# Side-chain edits in a nanobody designed against a VbhA family antitoxin

The target was an antitoxin VbhA family protein from Micrococcaceae.

Target sequence: MSTLKNKSGLTEAEVQSAVEFADAAQYLAGGCTSERARDLSREVLRGNMDADEAVEIRLAEILATGK

Starting nanobody: QVQLQESGGGLVQAGGSLRLSCAASGSTSNIRIMGWYRQAPGKQRELLASITSFGSPAYADSVKDRFTISRDNAKNTVYLQINSLKPEDTAVYYCNSISKISRTLLAEYWGQGTQVTVSS

Predicted starting complex, target first:
Amino acid sequence: MSTLKNKSGLTEAEVQSAVEFADAAQYLAGGCTSERARDLSREVLRGNMDADEAVEIRLAEILATGK
Amino acid sequence: QVQLQESGGGLVQAGGSLRLSCAASGSTSNIRIMGWYRQAPGKQRELLASITSFGSPAYADSVKDRFTISRDNAKNTVYLQINSLKPEDTAVYYCNSISKISRTLLAEYWGQGTQVTVSS
């Protein structure tokens, strides 16, 4: 599983590492982000959508669910 | 990285009005969506209004006749005008942003909140 590549060319291990690196950088800068933003970022990193699509999905979720 | 700071809360009599402000600093050009939420003691946080980077507002049905969201791009500030306040509007009001921080990464940031208390 870890050697299988997503549409982006990244393995799941590389996707996880990219999210963890971004989390660490944000934590050191005094910030944090939500689990939902992390989930969407993983989908972008996998190549299943681009970041603009991820923003539109998040907006649609906010408007539909209020959260 | 984006930092959000709310202001404008306070004590107000029923029927009164307040204008809440959310000043954004840091990487503000990456912000795509800003929103206002509130949370009363013992309740779940609820969305009140959102506004996109293009200025498109949306409102929860419960407040759309009394609340107005707006933005001032020059100040990187989003406002929530809250009118005809009722005791049930008493809550901590939170500002939130959704940013595209890279080609692949999104981040969601929250402010610390500002207390609004409506007395009868």

The site was largely helical, combining hydrophobic residues such as Leu40, Val44, Val55 and Leu59 with charged Asp52 and Arg58 and a loop containing Thr33 and Ser34. The nanobody engaged it mainly through CDR3, with support from CDR1 and the framework.

All structures and binding effects described here were computed, not measured. Residues are numbered sequentially along each chain, without an antibody numbering scheme. Each candidate was made from the baseline, the best design at that point, and compared with it.

## 1. S56T+S99T

This candidate added a methyl group to Ser56 in CDR2 and Ser99 in CDR3, neither of which had a steady target contact. With both edits adopted, the target was predicted to be held about as tightly as before. The threonines also made no lasting contact, which probably explained the indifference. The baseline stayed.

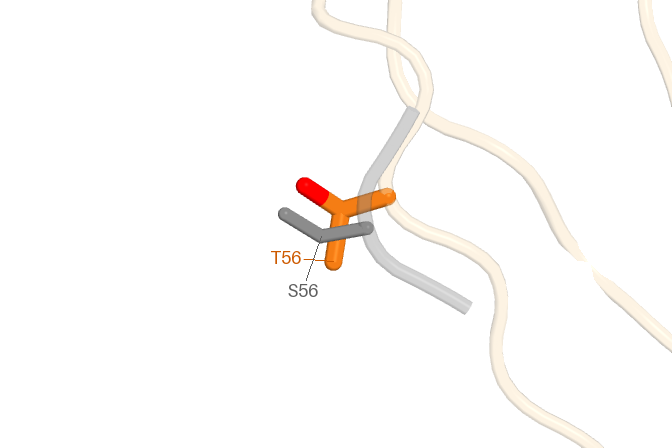
S56T, with no target residue close enough to draw; close-ups show old side chains in gray, new ones in orange and target residues in blue. Dashes in these pictures mark polar contacts in a single prediction; a bond that most other predictions lack is treated as absent in the text.

## 2. T104V+E108Y

In CDR3, Thr104 packed against target Val44 and Leu45, while Glu108 hydrogen-bonded to target Thr33 and Ser34 and formed a salt bridge with Arg58. Per the model, binding moved sharply downward. No reliable complex emerged, and the pair was dropped. Losing the carboxylate that paired with Arg58 was a plausible cause, but neither edit was tested alone.

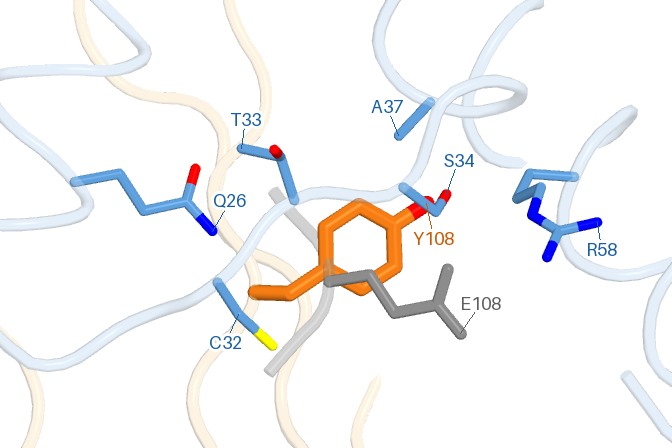
E108Y near target Thr33, Ser34 and Arg58.

## 3. L105I

Leu105 in CDR3 only grazed target Ala22, Ser41 and Leu45. From what the model indicated, isoleucine likely enhanced binding. Ile105 packed against target Ala22, and binder Ile101 gained contact with target Gln26. Branching nearer the backbone may have seated the loop better against that helix. This candidate became the baseline.

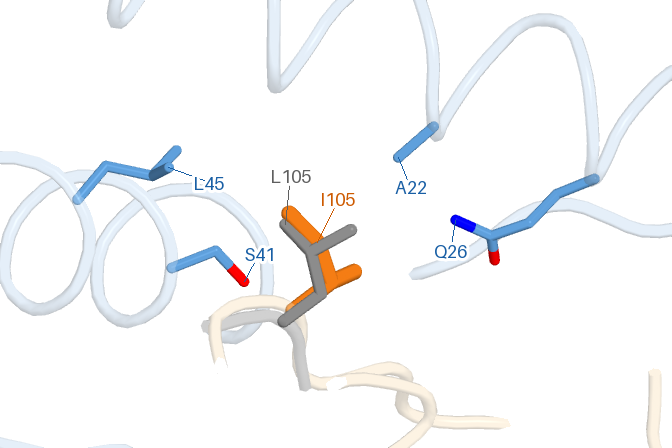
L105I among target Ala22, Gln26, Ser41 and Leu45.

## 4. A107Q

Ala107 in CDR3 lightly brushed target Gln26, Thr33 and Ala37. With glutamine included, the binder was predicted to fall far short of the baseline. Its placement became uncertain, suggesting too little room for a longer side chain. Alanine was retained.

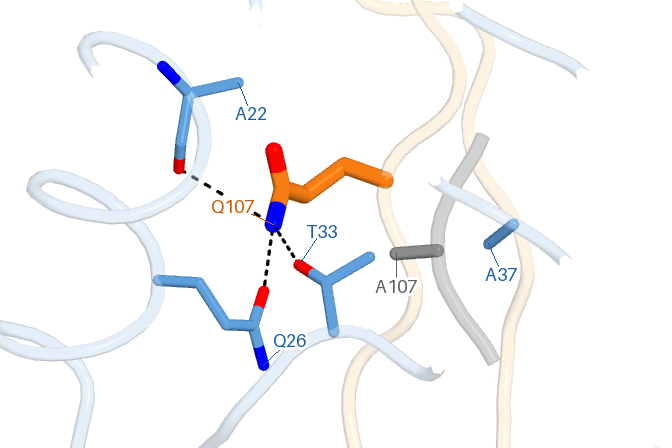
A107Q near target Gln26, Thr33 and Ala37.

## 5. K100R+I101V

In CDR3, Lys100 packed on target Ala51 and formed a salt bridge with Asp52, while Ile101 rested on target Gln26. Relative to the baseline, the edits made the modelled interaction much weaker. No dependable binding mode was found, and both were discarded. Arginine preserved the charge in a bulkier group and valine shortened a hydrophobic side chain, but their effects could not be separated.

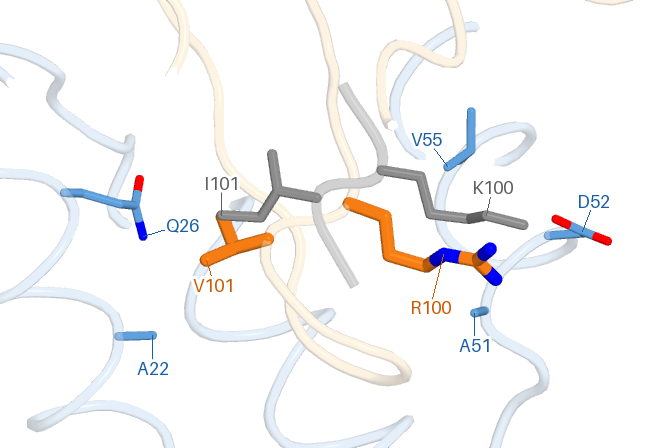
K100R+I101V with target Ala22, Gln26, Ala51, Asp52 and Val55.

## 6. I101H

Here binder Ile101, which lay against target Gln26, was changed alone. With histidine, the binder was expected to bind much less tightly. The model could not settle on a complex, perhaps because a flat, polar ring substituted poorly for aliphatic packing. Isoleucine stayed.

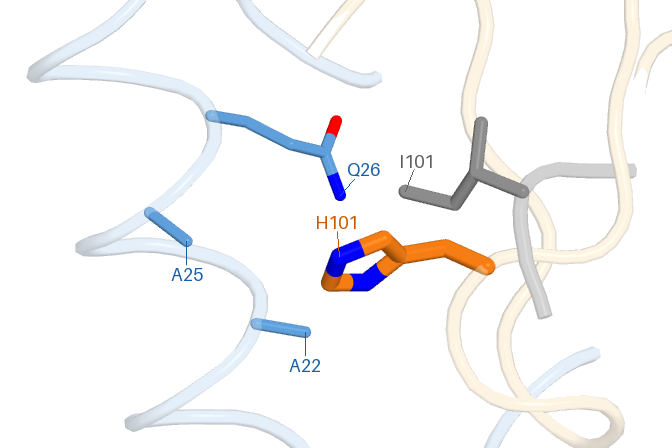
I101H beside target Ala22, Ala25 and Gln26.

## 7. R32K

Arg32 in CDR1 packed against target Val55. Were lysine adopted, the model predicted, the target would be held far more weakly. The docking became unreliable despite the conserved charge, hinting that arginine's reach or broad guanidinium group mattered. The edit was rejected.

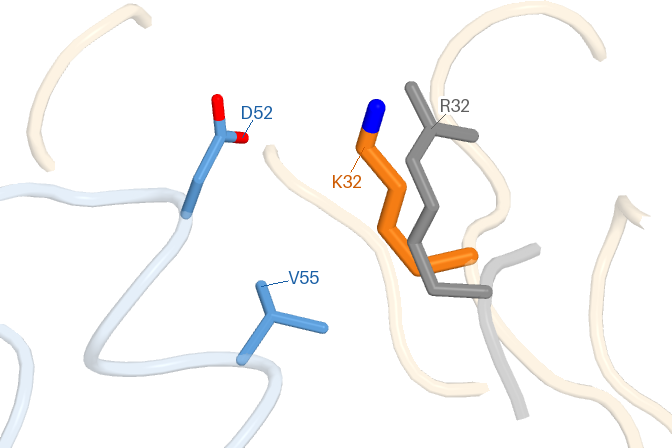
R32K near target Asp52 and Val55.

## 8. I98F

Ile98 in CDR3 packed only on target Arg58. Per the model, binding with phenylalanine moved sharply upward. Phe98 kept that contact and reached target Ala37, Leu40 and Val55, apparently filling hydrophobic space between the helices.

Elsewhere, binder Ile33, Tyr37 and Thr52 gained contacts with target Ile62, Lys67 and Leu59, respectively, while binder Leu106 lost target Ala51 and Val55. The edit was carried forward.

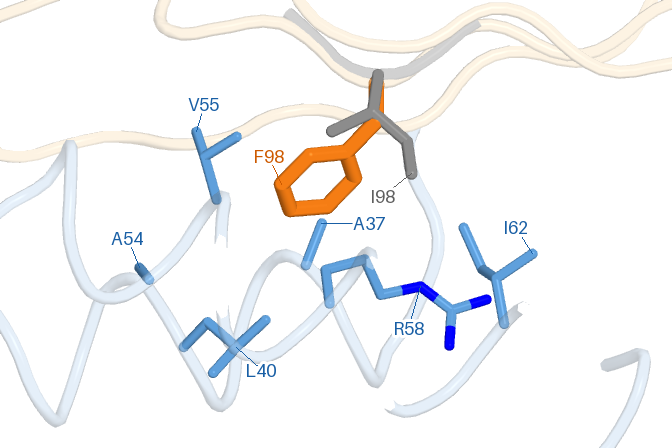
I98F among target Ala37, Leu40, Val55 and Arg58.

## 9. F98L

Binder Phe98, which spanned target Ala37, Leu40, Val55 and Arg58, was replaced by leucine. The model indicated that this likely diminished binding greatly. Leu98 kept Val55 and Arg58 but missed Ala37 and Leu40. Binder contacts with target Ile62 and Lys67 were also lost, as was a backbone hydrogen bond from binder Leu47 to target Gly66. Like isoleucine, leucine seemed too small for the space, and Phe98 remained.

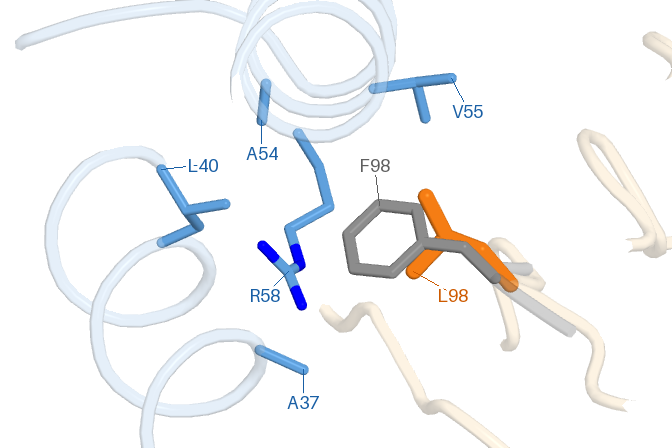
F98L among target Ala37, Leu40, Val55 and Arg58.

## 10. S56T

Ser56 in CDR2, still without a steady target contact, was now edited alone. With threonine included, the binder was predicted to track the baseline closely. Thr56 likewise stayed clear of the target, so its methyl group probably had nothing to pack against. The edit was not kept.

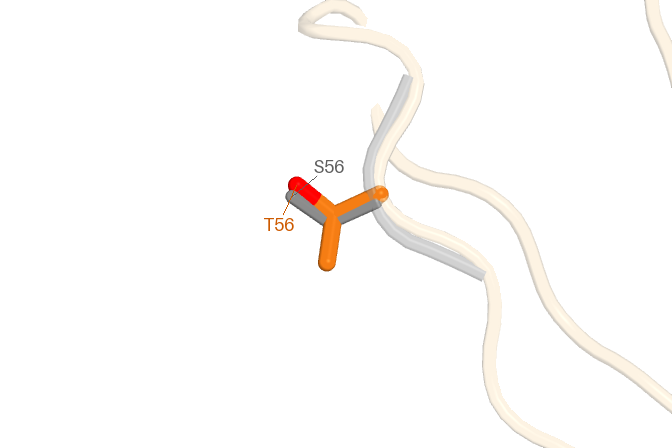
S56T, with no target residue near enough to appear.

## 11. T52A+T104I

Thr52 in CDR2 packed on target Leu59, and Thr104 in CDR3 on target Val44 and Leu45. Relative to the baseline, the pair made the predicted interaction far weaker. It gave no trustworthy complex and was set aside. Alanine may have removed useful packing, or isoleucine may have fitted poorly. Both candidates that stripped the hydroxyl from binder Thr104 fared badly, but each carried a second edit.

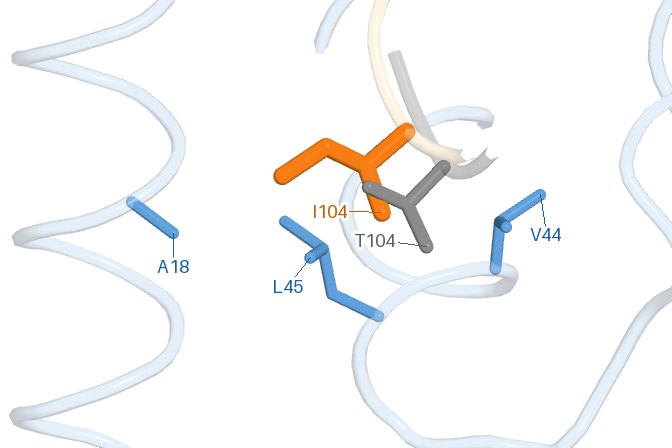
T104I near target Ala18, Val44 and Leu45.

## 12. R32V+Y109N

In this baseline, binder Arg32 formed a salt bridge with target Asp52 besides packing on Val55. Tyr109 in CDR3 hydrogen-bonded to target Gln26 and packed on Cys32. With both edits, the binder was expected to bind far less tightly. No convincing arrangement resulted, and neither was retained. Valine could not form the salt bridge, a likely cost given R32K, although asparagine may also have contributed.

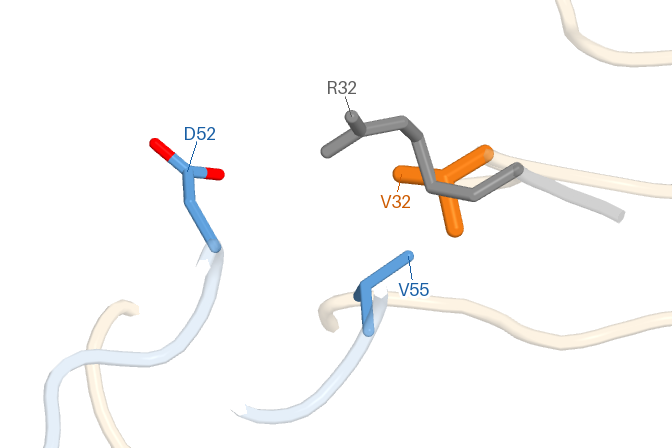
R32V near target Asp52 and Val55.

## 13. I33V

Ile33 in CDR1 sat on a hydrophobic patch formed by target Val55, Leu59 and Ile62. With valine adopted, the target was predicted to be held much more weakly. The binder lacked a well-defined position, suggesting that the patch needed the extra carbon of isoleucine. The baseline was unchanged.

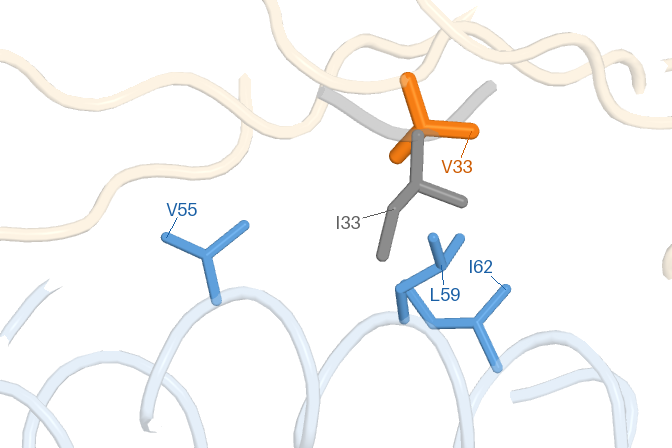
I33V against target Val55, Leu59 and Ile62.

## 14. A107L

Binder Ala107, in marginal contact with target Gln26, Thr33 and Ala37, was changed to leucine. Per the model, binding moved steeply downward. As with glutamine, no credible complex formed. Similar results from polar and hydrophobic replacements pointed to size as the limit, and alanine stayed.

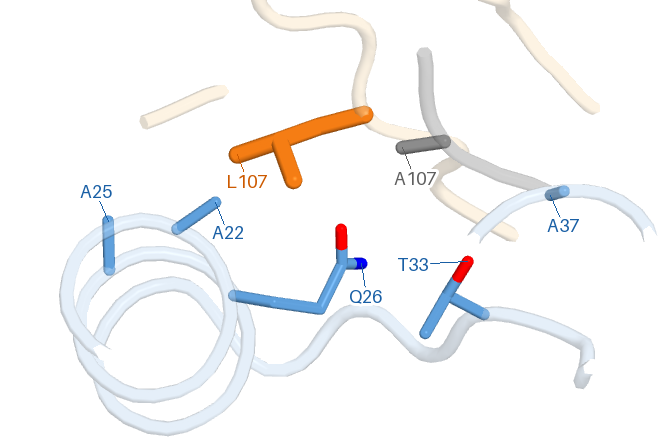
A107L near target Gln26, Thr33 and Ala37.

## 15. S50T+Y109L

Ser50 in CDR2 skimmed target Leu63, while binder Tyr109 hydrogen-bonded to target Gln26 and lay against Cys32. From what the model indicated, the pair likely enhanced binding. Thr50 only brushed target Ile62 and Leu63, and Leu109 packed on target Gln26.

The binder's N-terminus gained contacts: Gln1 with target Ala25, Gln3 with target Ala29, and a backbone hydrogen bond from Val2 to target Gln26. Binder Ile33 and Tyr37 lost target Ile62 and Lys67, and the backbone hydrogen bond to target Gly66 disappeared. The smaller leucine may have let the N-terminus approach, though neither edit was isolated. Both entered the baseline.

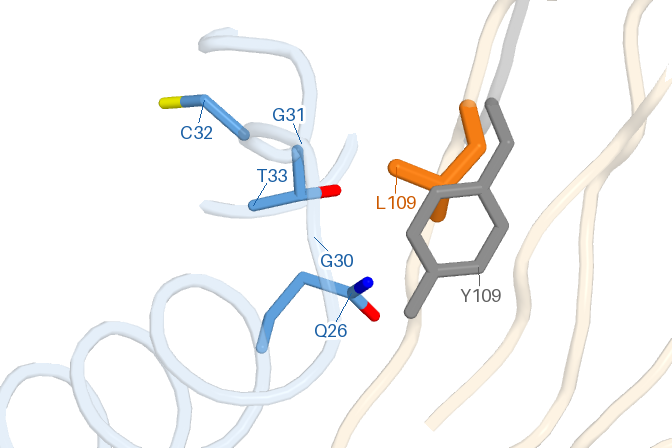
Y109L beside target Gln26, Gly31 and Cys32.

## 16. L109F

Binder Leu109 packed against target Gln26. With phenylalanine included, the binder was predicted to underperform the baseline. Phe109 contacted target Gly31 instead, and the newly gained N-terminal contacts vanished. As with tyrosine, a ring here appeared to hinder that approach. Leucine was kept.

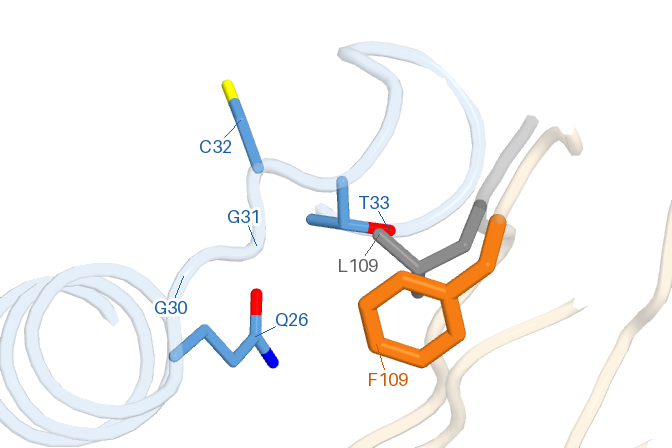
L109F beside target Gln26, Gly31 and Cys32.

## What the predictions favored

The best design was candidate 15, carrying S50T+I98F+L105I+Y109L. It was predicted to bind far better than the starting nanobody, with a confidently modelled interface.

Final nanobody: QVQLQESGGGLVQAGGSLRLSCAASGSTSNIRIMGWYRQAPGKQRELLATITSFGSPAYADSVKDRFTISRDNAKNTVYLQINSLKPEDTAVYYCNSFSKISRTILAELWGQGTQVTVSS

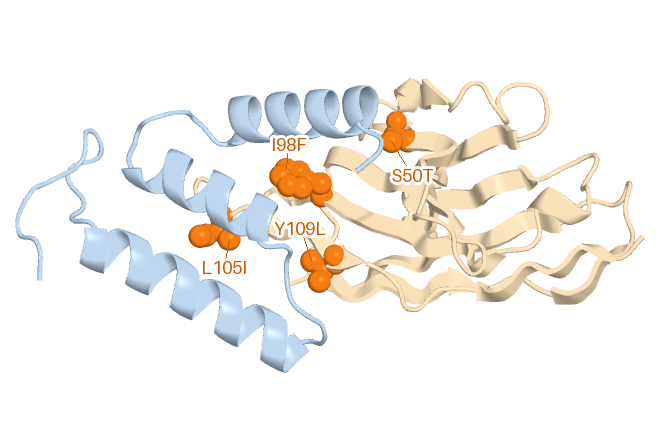
The final complex, with the target in pale blue, the binder in pale orange and side chains differing from the start as orange spheres.

The predictions favored well-fitted hydrophobic side chains on the binder: aromatic Phe98 against target Ala37, Leu40, Val55 and Arg58, Ile33 on target Val55 and Leu59, and Ile105 on target Ala22. Leucine was preferred to phenylalanine at binder position 109, where it accompanied N-terminal contacts around target Gln26. Binder Thr104 and Leu106 covered the target helix from Leu40 to Leu45, though neither was varied alone.

Charge pairing complemented this packing. Binder Arg32 and Lys100 met target Asp52, while binder Glu108 paired with target Arg58 and hydrogen-bonded to Thr33 and Ser34. Only Arg32 was tested singly, and even lysine did not replace it.

Binder position 56 offered no predicted gain from threonine. The changes to avoid, by these predictions, were shrinking binder Phe98 or Ile33, enlarging Ala107, replacing Arg32, and putting a polar ring at position 101.